# Reading a Helical Binder Against a Nucleotidyl Transferase Domain, One Mutation at a Time

The target is a polymerase nucleotidyl transferase domain-containing protein from the Bacteroidota/Chlorobiota group, and the sequence here may be only one domain of it. Proteins of this family typically transfer nucleotide groups onto other molecules.

Target sequence: MENKEYIKPVELIKEYLAEQGINVSGLFLFGSRARGDNNPDSDYDLMIVVDKDFQQGEKRKLVSKIYKHLIENDSVLNIDLVIKPIEYYNWESQNIGFLSYSVKKEGILV

The binder is a minibinder of 75 residues, built largely from helices. Its first and fourth helices are where the mutations below fall.

Starting binder sequence: NPAELAEIKRKIRIAARFIKAAKDPVEREKLKSKRSRRKIRRLIRFFRKHRNHGGEQIAAIIDGLIPVLKQVLKQ

The predicted pose of the binder on its target:
Amino acid sequence: MENKEYIKPVELIKEYLAEQGINVSGLFLFGSRARGDNNPDSDYDLMIVVDKDFQQGEKRKLVSKIYKHLIENDSVLNIDLVIKPIEYYNWESQNIGFLSYSVKKEGILV
Amino acid sequence: NPAELAEIKRKIRIAARFIKAAKDPVEREKLKSKRSRRKIRRLIRFFRKHRNHGGEQIAAIIDGLIPVLKQVLKQ
């Protein structure tokens, strides 16, 4: 069974968000790694869909705290994070011009 | 600027190696040297200067990274 580089970072992210009382509705690998057309140096693109509304600046601070947590746990730094409130994800995933559309169509639930 | 983004990412990888080394007792002692501490301080200065040059995701990584590097210097 093949281990994937994103497994440990994903577990750390889920653990951290659970500790913060943030409900994760879905966590998706997307982009070239999900499509399989990546090169060895490609980032792992992760979309974190949460059941939480954010005030101005709150989402950016949460992303920074997640990266701090990953760094402190010797995790791979080629992780690119996008956080979406579930209502934004649901609406955007129906519209071809949005990243969430691609994620719903080609993303991998992790 | 693609070249600048690549350099920022390279520096992030270098910083991650210092942070990993700080967790091992033998390597941690080597980081107490004047030369190593100077390199870490130069990394922090580089990240502060370039924080906004790689977009919001890079800025978020840098904001998480700088406090950890400062902790390494306090050892």
């Amino acid at each position: 069974m093949e281990n994937k580089e994103y497994i440990k970072p994903v577990e750390l992210i889920k653990e951290y968000l659970a500790e913060q009382g943030i409900n994760v509705s879905g966590l998706f690998l997307f982009g070239s790694r999900a499509r399989g057309d990546n090169n060895p140096d490609s980032d792992y693109d992760l979309m974190i869909v949460v059941d939480k509304d954010f005030q101005q600046g709150e989402k950016r601070k949460l992303v920074s705290k997640i990266y701090k947590h990953l760094i402190e746990n010797d995790s791979v730094l080629n992780i690119d994070l996008v956080i979406k409130p579930i209502e934004y994800y649901n609406w955007e995933s129906q519209n071809i011009g949005f990243l969430s559309y691609s994620v719903k169509k080609e993303g991998i639930l992790v | 600027n693609p070249a600048e983004l690549a350099e920022i990412k390279r520096k992030i990888r270098i910083a991650a190696r210092f942070i990993k080394a700080a967790k091992d007792p033998v390597e941690r002692e080597k980081l107490k040297s004047k030369r190593s501490r100077r390199k870490i301080r130069r990394l922090i200065r580089f990240f502060r200067k370039h924080r906004n040059h790689g977009g919001e995701q890079i800025a978020a990584i840098i904001d998480g990274l700088i406090p950890v590097l400062k902790q390494v210097l306090k050892q």

The site on the target combines a helical stretch, a loop and a strand. The helical part includes Arg60, Val63, Ser64, Tyr67, Lys68, Ile71, Glu72 and Asn73. The loop contributes Asp74, Val76 and Leu77, and the strand contributes Ile79, Asp80, Leu81 and Val82. So greasy side chains such as Ile71 and Val76 sit among charged ones of both signs, and a binder residue may meet very different chemistry from one turn of helix to the next.

Each candidate carries a mutation on top of the reference, which is the best design so far. A candidate with higher predicted affinity becomes the new reference; otherwise the reference stays. Both the structures and the verdicts are computed, and no experiment stands behind them. At the outset, the model cannot place the starting design on the target with confidence, so its contacts cannot be read.

## 1. P67S, fourth helix

Q: Pro67 of the binder lies on the fourth helix, and its contacts in the reference are unresolved. What happens when this rigid, nonpolar residue becomes a small polar serine?

A: Predicted affinity is lower, and the reference keeps Pro67. The model does not place the serine version reliably either, so there are no contacts to explain the drop.

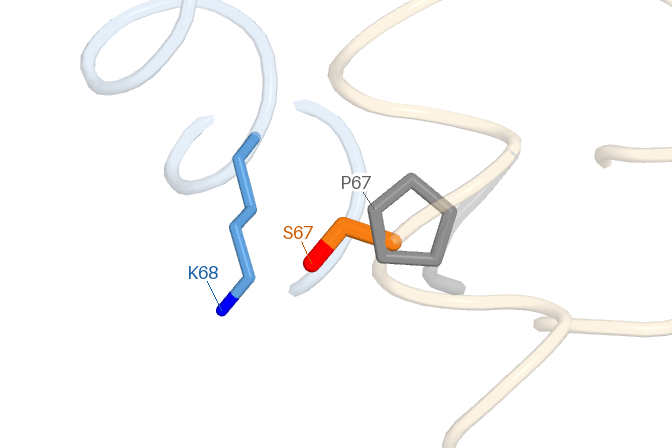
Close-up of P67S, with the old side chain in gray, the new one in orange and the target's Lys68 in blue. These views use one predicted model apiece and draw its polar contacts as dashes; a bond that most other predictions lack is treated as absent in the text.

## 2. K9Y, first helix

Q: Lys9 sits toward the start of the binder's first helix, again with no dependable contacts to describe. Does an aromatic tyrosine serve better there than a long, positively charged lysine?

A: Computed binding goes down, so Lys9 stays. Tyr9 has no trustworthy placement, and the cause remains open.

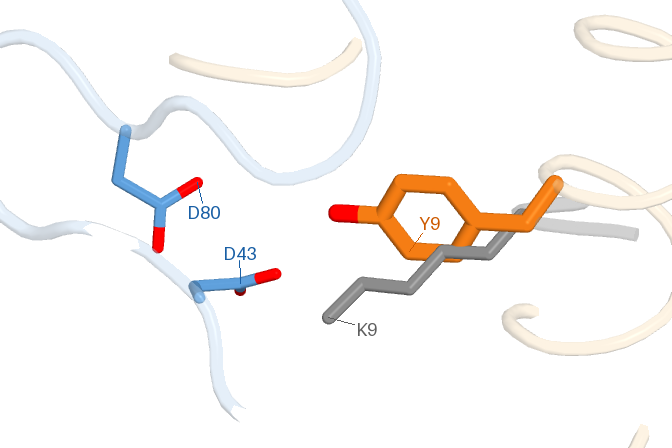
Close-up of K9Y, with the target's Asp43 and Asp80.

## 3. K20Y, first helix

Q: Further along the same helix is Lys20, whose partners on the target are also unclear at this stage. How does the design respond to K20Y, which trades a positive charge for an aromatic ring?

A: The candidate comes out with lower predicted affinity, and the reference is unchanged. With neither version confidently docked, the mutation's effect on the interface cannot be traced.

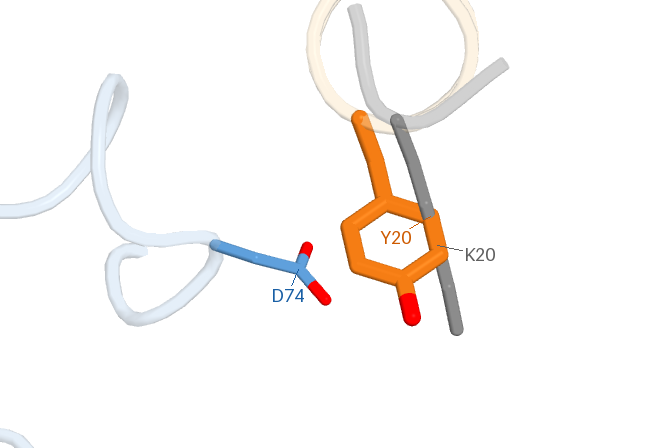
Close-up of K20Y, with the target's Asp74.

## 4. I19L, first helix

Q: Ile19 is the neighbor of Lys20, and its surroundings are just as uncertain. Is leucine, equally greasy and equal in size but branched differently, an acceptable substitute?

A: Not by this prediction: computed binding falls, and Ile19 is retained. The pose of the leucine version is unreliable too. Since size and polarity hardly change, side-chain shape may be what matters, though no contact confirms it.

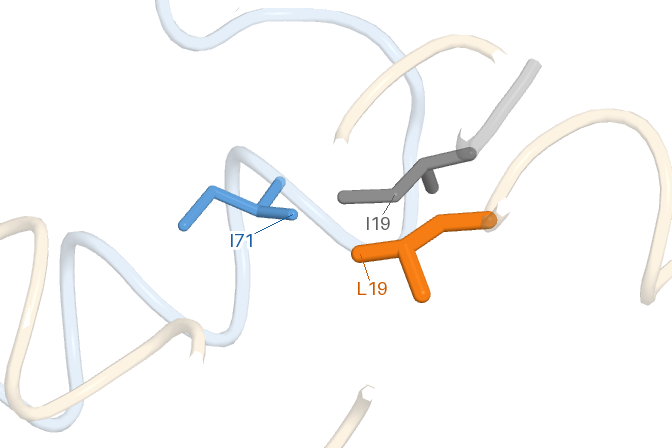
Close-up of I19L, with the target's Ile71.

## 5. K20E, first helix

Q: Back at Lys20, still without a readable contact, the mutation is now K20E. What does reversing the charge do?

A: It lowers predicted affinity, and the reference goes forward with lysine. Glu20 cannot be placed confidently. Tyrosine and glutamate both remove the positive charge, so a preference for that charge is a fair guess, but only a guess.

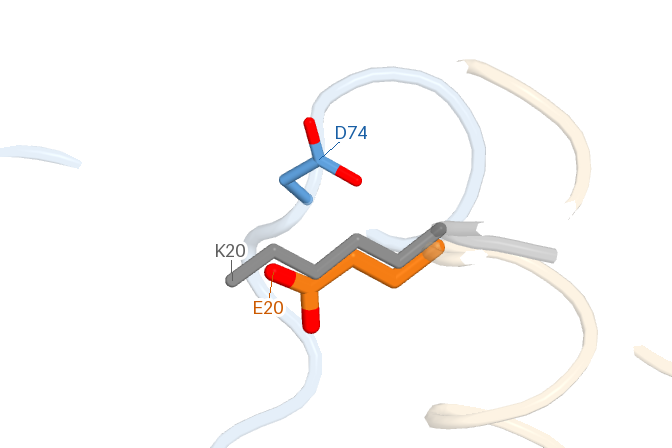
Close-up of K20E, with the target's Asp74.

## 6. Q57F, fourth helix

Q: Gln57 sits near the beginning of the fourth helix, and the model gives no firm account of what it touches. Would a large, nonpolar phenylalanine do more than this polar side chain?

A: Predicted affinity drops, so Gln57 remains in the reference. The phenylalanine gives up the amide group, which can form hydrogen bonds, but with both poses uncertain it is not possible to say whether that loss is the reason.

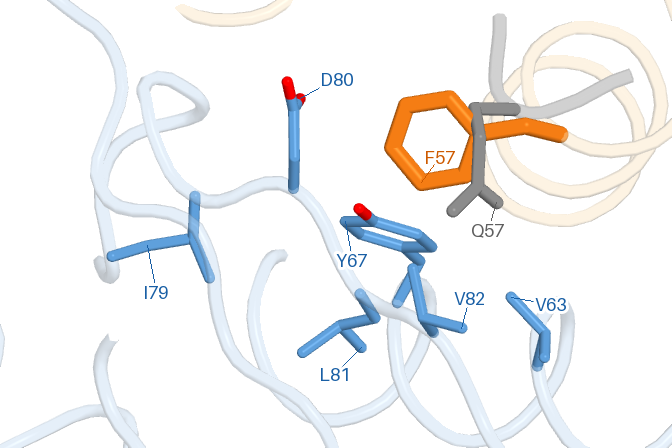
Close-up of Q57F, with the target's Val63, Tyr67, Ile79, Asp80, Leu81 and Val82.

## 7. K20N, first helix

Q: A third replacement at Lys20 is K20N, where the old contacts are no clearer than before. Can a shorter, polar but uncharged side chain stand in for lysine?

A: Computed binding is again lower, and Lys20 stays. The asparagine version lacks a dependable pose. Tyrosine, glutamate and asparagine have little in common except the missing positive charge, which makes the charge a plausible requirement.

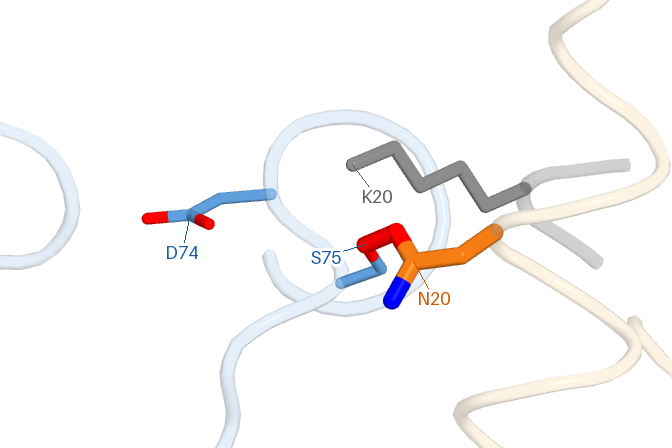
Close-up of K20N, with the target's Asp74 and Ser75.

## 8. I61K, fourth helix

Q: Ile61 lies on the fourth helix, with no reliable contacts in the reference. What follows from replacing this greasy residue with a long, positively charged lysine?

A: Predicted affinity is higher, and the candidate becomes the new reference. The interface also becomes readable: Lys61 lies against the target's Tyr67 and forms a salt bridge with the target's Asp80. The likely benefit is charge pairing, since lysine can offset an acidic neighbor and isoleucine cannot.

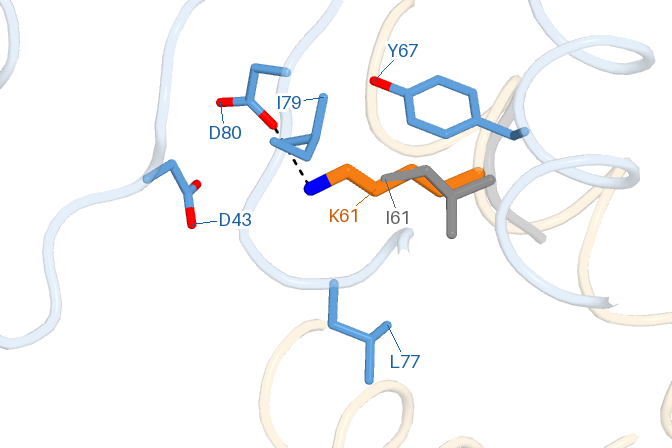
Close-up of I61K, with the target's Asp43, Tyr67, Leu77, Ile79 and Asp80.

## 9. I19Y, first helix

Q: In the new reference, the binder's Ile19 rests against the target's Ile71, one nonpolar side chain on another. Does the position accept a tyrosine, which is larger and carries a hydroxyl?

A: The model says no. Computed binding goes down, the tyrosine loses a confident placement, and the reference keeps Ile19. Leucine fared poorly here as well, so the position probably depends on the particular shape of isoleucine rather than on greasiness or bulk alone.

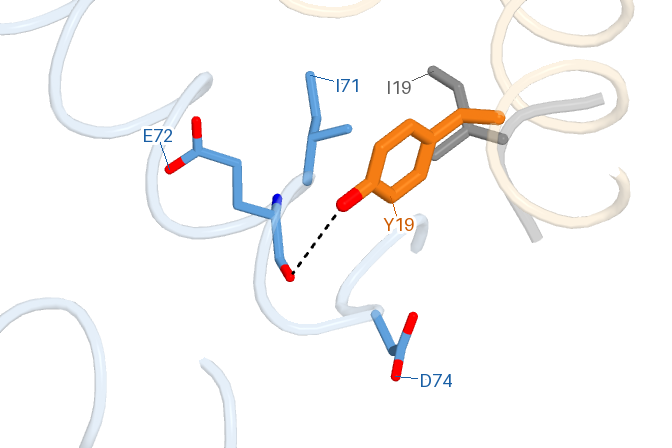
Close-up of I19Y, with the target's Ile71, Glu72 and Asp74.

## 10. K70E, fourth helix

Q: Lys70 is on the fourth helix but has no lasting contact with the target. What does a full charge reversal to glutamate do in such a place?

A: Predicted affinity is about the same, so the reference is not replaced. Glu70 has no steady partner on the target either. A side chain that stays clear of the interface before and after the mutation probably has little direct influence on it.

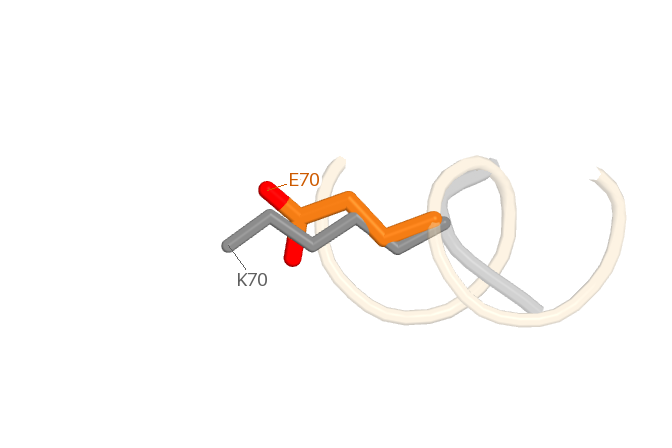
Close-up of K70E, with no target residue near enough to be drawn.

## 11. L65E, fourth helix

Q: Leu65 of the binder sits against the target's Ile71. What becomes of that nonpolar pairing when the leucine turns into a negatively charged glutamate?

A: Computed binding goes down by a large margin, and Leu65 stays in the reference. The candidate no longer has a reliable pose. The probable reason is that a charged side chain is a poor companion for a greasy isoleucine.

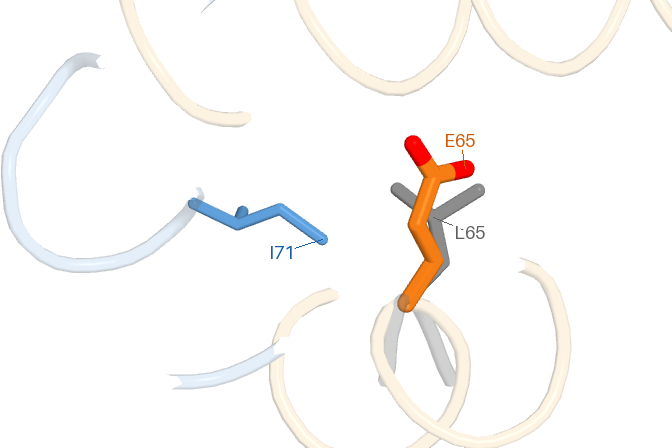
Close-up of L65E, with the target's Ile71.

## 12. K23L, first helix

Q: Lys23, near the end of the first helix, does two things in the reference: its side chain hydrogen-bonds to the backbone of the target's Glu72, and it lies along the target's Asp74. Can leucine, which is nonpolar, take over?

A: Predicted affinity is lower, and the reference holds on to Lys23. Leu23 has no confident placement. Its side chain can neither form a hydrogen bond nor carry a charge, which probably accounts for the loss.

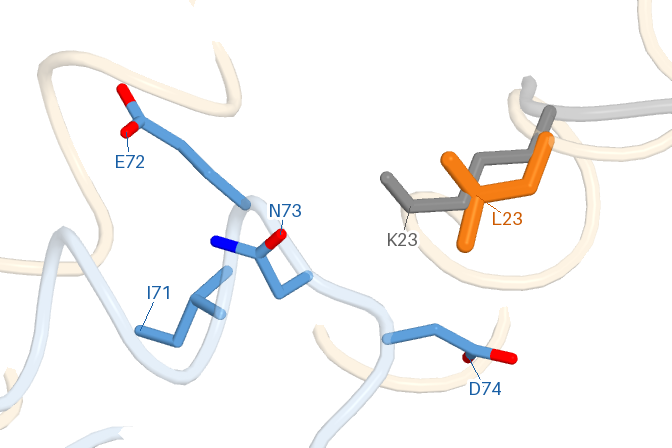
Close-up of K23L, with the target's Ile71, Glu72, Asn73 and Asp74.

## 13. A60L, fourth helix

Q: Ala60 of the binder touches the target's Val63, Ser64 and Tyr67 with a very small side chain. What does the larger, equally nonpolar leucine change?

A: Predicted affinity is higher, and this candidate is the new reference. Leu60 keeps its contact with Val63 and Tyr67, lets go of Ser64 and reaches Arg60. Elsewhere, the binder's Val68 now meets the target's Lys68, and the binder's Arg51 is no longer close to the like-charged Arg60. There are costs too: Ala16 leaves Leu77, and Lys23 no longer lies along Asp74. The extra nonpolar surface at position 60 is the likeliest gain.

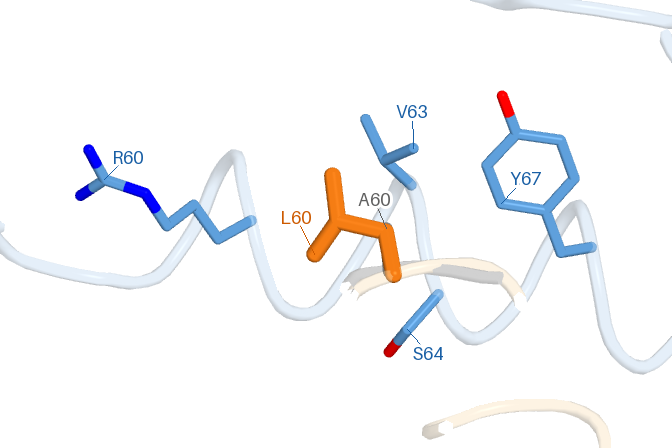
Close-up of A60L, with the target's Arg60, Val63, Ser64 and Tyr67.

## 14. K23G, first helix

Q: Lys23 still hydrogen-bonds through its side chain to the backbone of the target's Glu72. What if the side chain is removed altogether, as in K23G?

A: Computed binding falls steeply, and Lys23 remains. Gly23 has no steady contact with the target. Leucine also did worse here, and neither replacement can make the side-chain hydrogen bond, so that bond is a reasonable explanation for lysine's value.

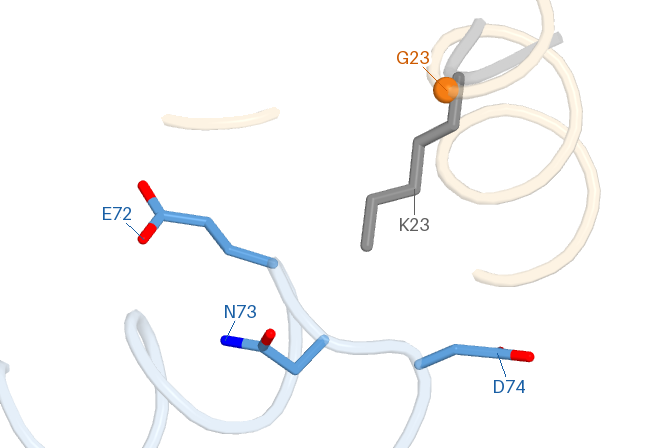
Close-up of K23G, with the target's Glu72, Asn73 and Asp74.

## 15. G64Q, fourth helix

Q: Gly64 of the binder makes only light contact with the target's Ser64, Lys68 and Ile71. Would a long, polar glutamine make better use of the spot?

A: Predicted affinity is much lower, and the reference keeps its glycine. Yet Gln64 does find partners, resting on Ser64 and Lys68, and the binder's Lys23 gains a salt bridge with Asp74. Against that, the binder's Gln57 loses its contact with Asp80, and its Val68 comes away from both Lys68 and Ile71. The added bulk probably disturbs neighbors that matter more than the new contacts do.

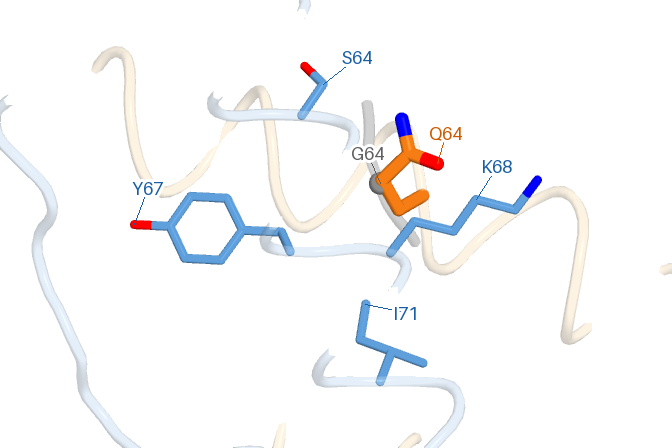
Close-up of G64Q, with the target's Ser64, Tyr67, Lys68 and Ile71.

## 16. Q57L, fourth helix

Q: The contacts of Gln57 are now visible. It hydrogen-bonds to the target's Tyr67 and to the backbone of Leu81, and it rests against Asp80. Can leucine, similar in size but nonpolar, hold the same place?

A: Only partly. Computed binding goes down, and Gln57 stays in the reference. Leu57 still lies against Tyr67 and Asp80, but both hydrogen bonds are gone. The earlier phenylalanine also lacked an amide group and also scored lower, so polarity appears to matter here more than contact alone.

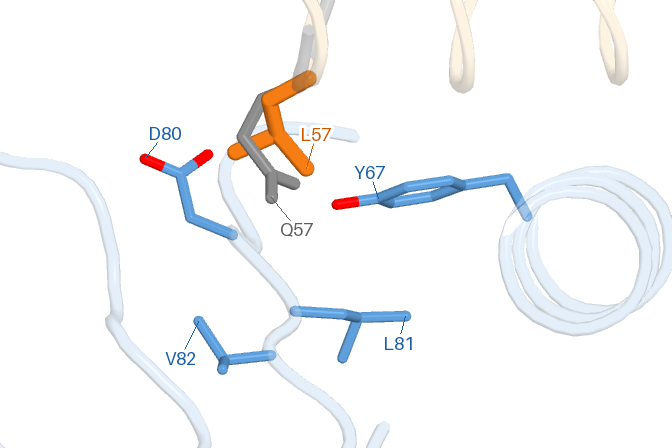
Close-up of Q57L, with the target's Tyr67, Asp80, Leu81 and Val82.

## 17. V68A, fourth helix

Q: Val68 of the binder touches the target's Lys68, Ile71 and Glu72. How much depends on its modest bulk, if alanine keeps the nonpolar character but trims the size?

A: A great deal, according to the model. Predicted affinity is far lower, the pose is no longer dependable, and Val68 is kept. Alanine offers less surface to the three target residues, which is the likely source of the loss.

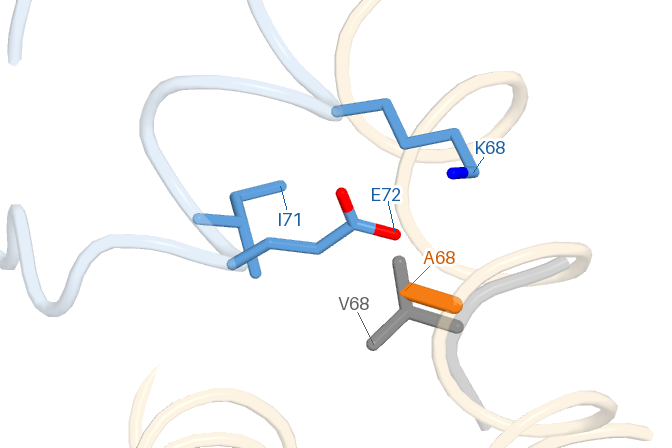
Close-up of V68A, with the target's Lys68, Ile71 and Glu72.

## 18. A16L, first helix

Q: Ala16, midway along the first helix, has no steady contact with the target in the current reference. What does a larger nonpolar side chain do from there?

A: Predicted affinity is far higher, and the candidate becomes the reference. Leu16 now lies against the target's Ile71 and Val76. The likely reason is size: leucine brings nonpolar surface to two nonpolar residues that alanine did not steadily touch.

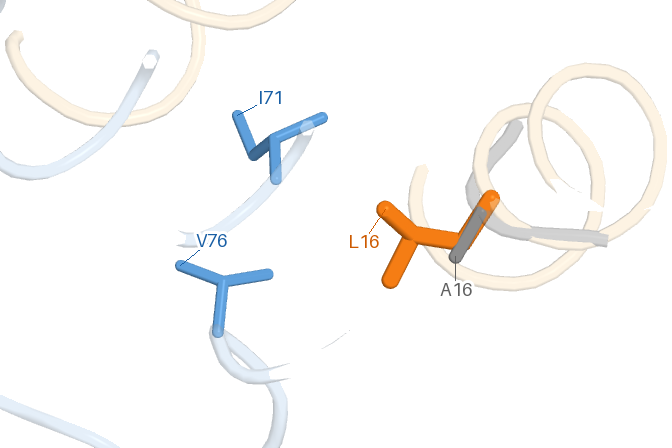
Close-up of A16L, with the target's Ile71 and Val76.

## The best design and what this target wants

The best design overall is the A16L candidate, which carries A16L/A60L/I61K relative to the start. Its predicted affinity is far higher than the starting design's, and the model now places it with confidence.

Best binder sequence: NPAELAEIKRKIRIALRFIKAAKDPVEREKLKSKRSRRKIRRLIRFFRKHRNHGGEQIALKIDGLIPVLKQVLKQ

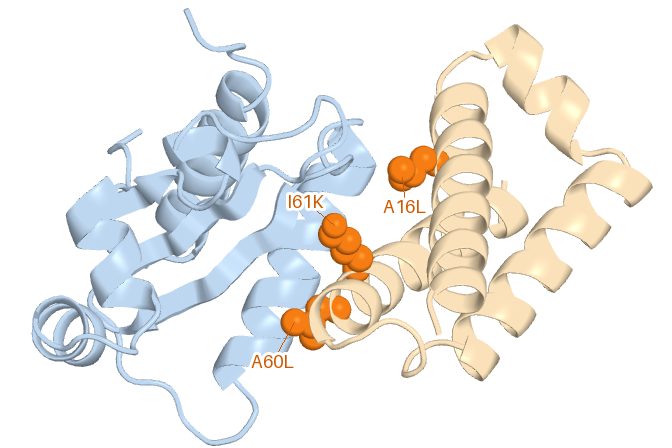
The whole final complex, with the target in pale blue, the binder in pale orange and the side chains that differ from the start as orange spheres.

The predictions favor a nonpolar core around the target's Ile71. From the binder, Leu16, Ile19, Leu65 and Val68 all meet it, and Leu16 also reaches Val76. Position 16 favors leucine over alanine, and position 68 favors valine over alanine. Position 19 favors isoleucine over both leucine and tyrosine, so greasiness alone is not enough. A negative charge at position 65 is best avoided. Position 60 favors leucine, which covers the target's Val63 and Tyr67 and touches Arg60.

Around that core, the predictions favor polar and positively charged side chains matched to their partners. Lys61 pairs with Asp80, and Gln57 supplies hydrogen bonds to Tyr67 and the Leu81 backbone that neither leucine nor phenylalanine can replace. Lys23 hydrogen-bonds to the backbone of Glu72, and both leucine and glycine fall short there. In the final model, Lys20 forms a salt bridge with Asp74, which fits the lower predictions for tyrosine, glutamate and asparagine, although those were made before the pose could be trusted.

Gly64 is best left small, since glutamine gained contacts of its own while others were lost. Pro67 rests against the target's Lys68 in the final model, and serine looked worse, but the evidence there is thin. The drop at Lys9 remains unexplained, and Lys70 seems free to vary, at least to glutamate. For this target, the predictions favor filling the space near Ile71 with well-shaped nonpolar side chains, keeping positive charge beside Asp74 and Asp80, and judging a new contact by what it costs its neighbors.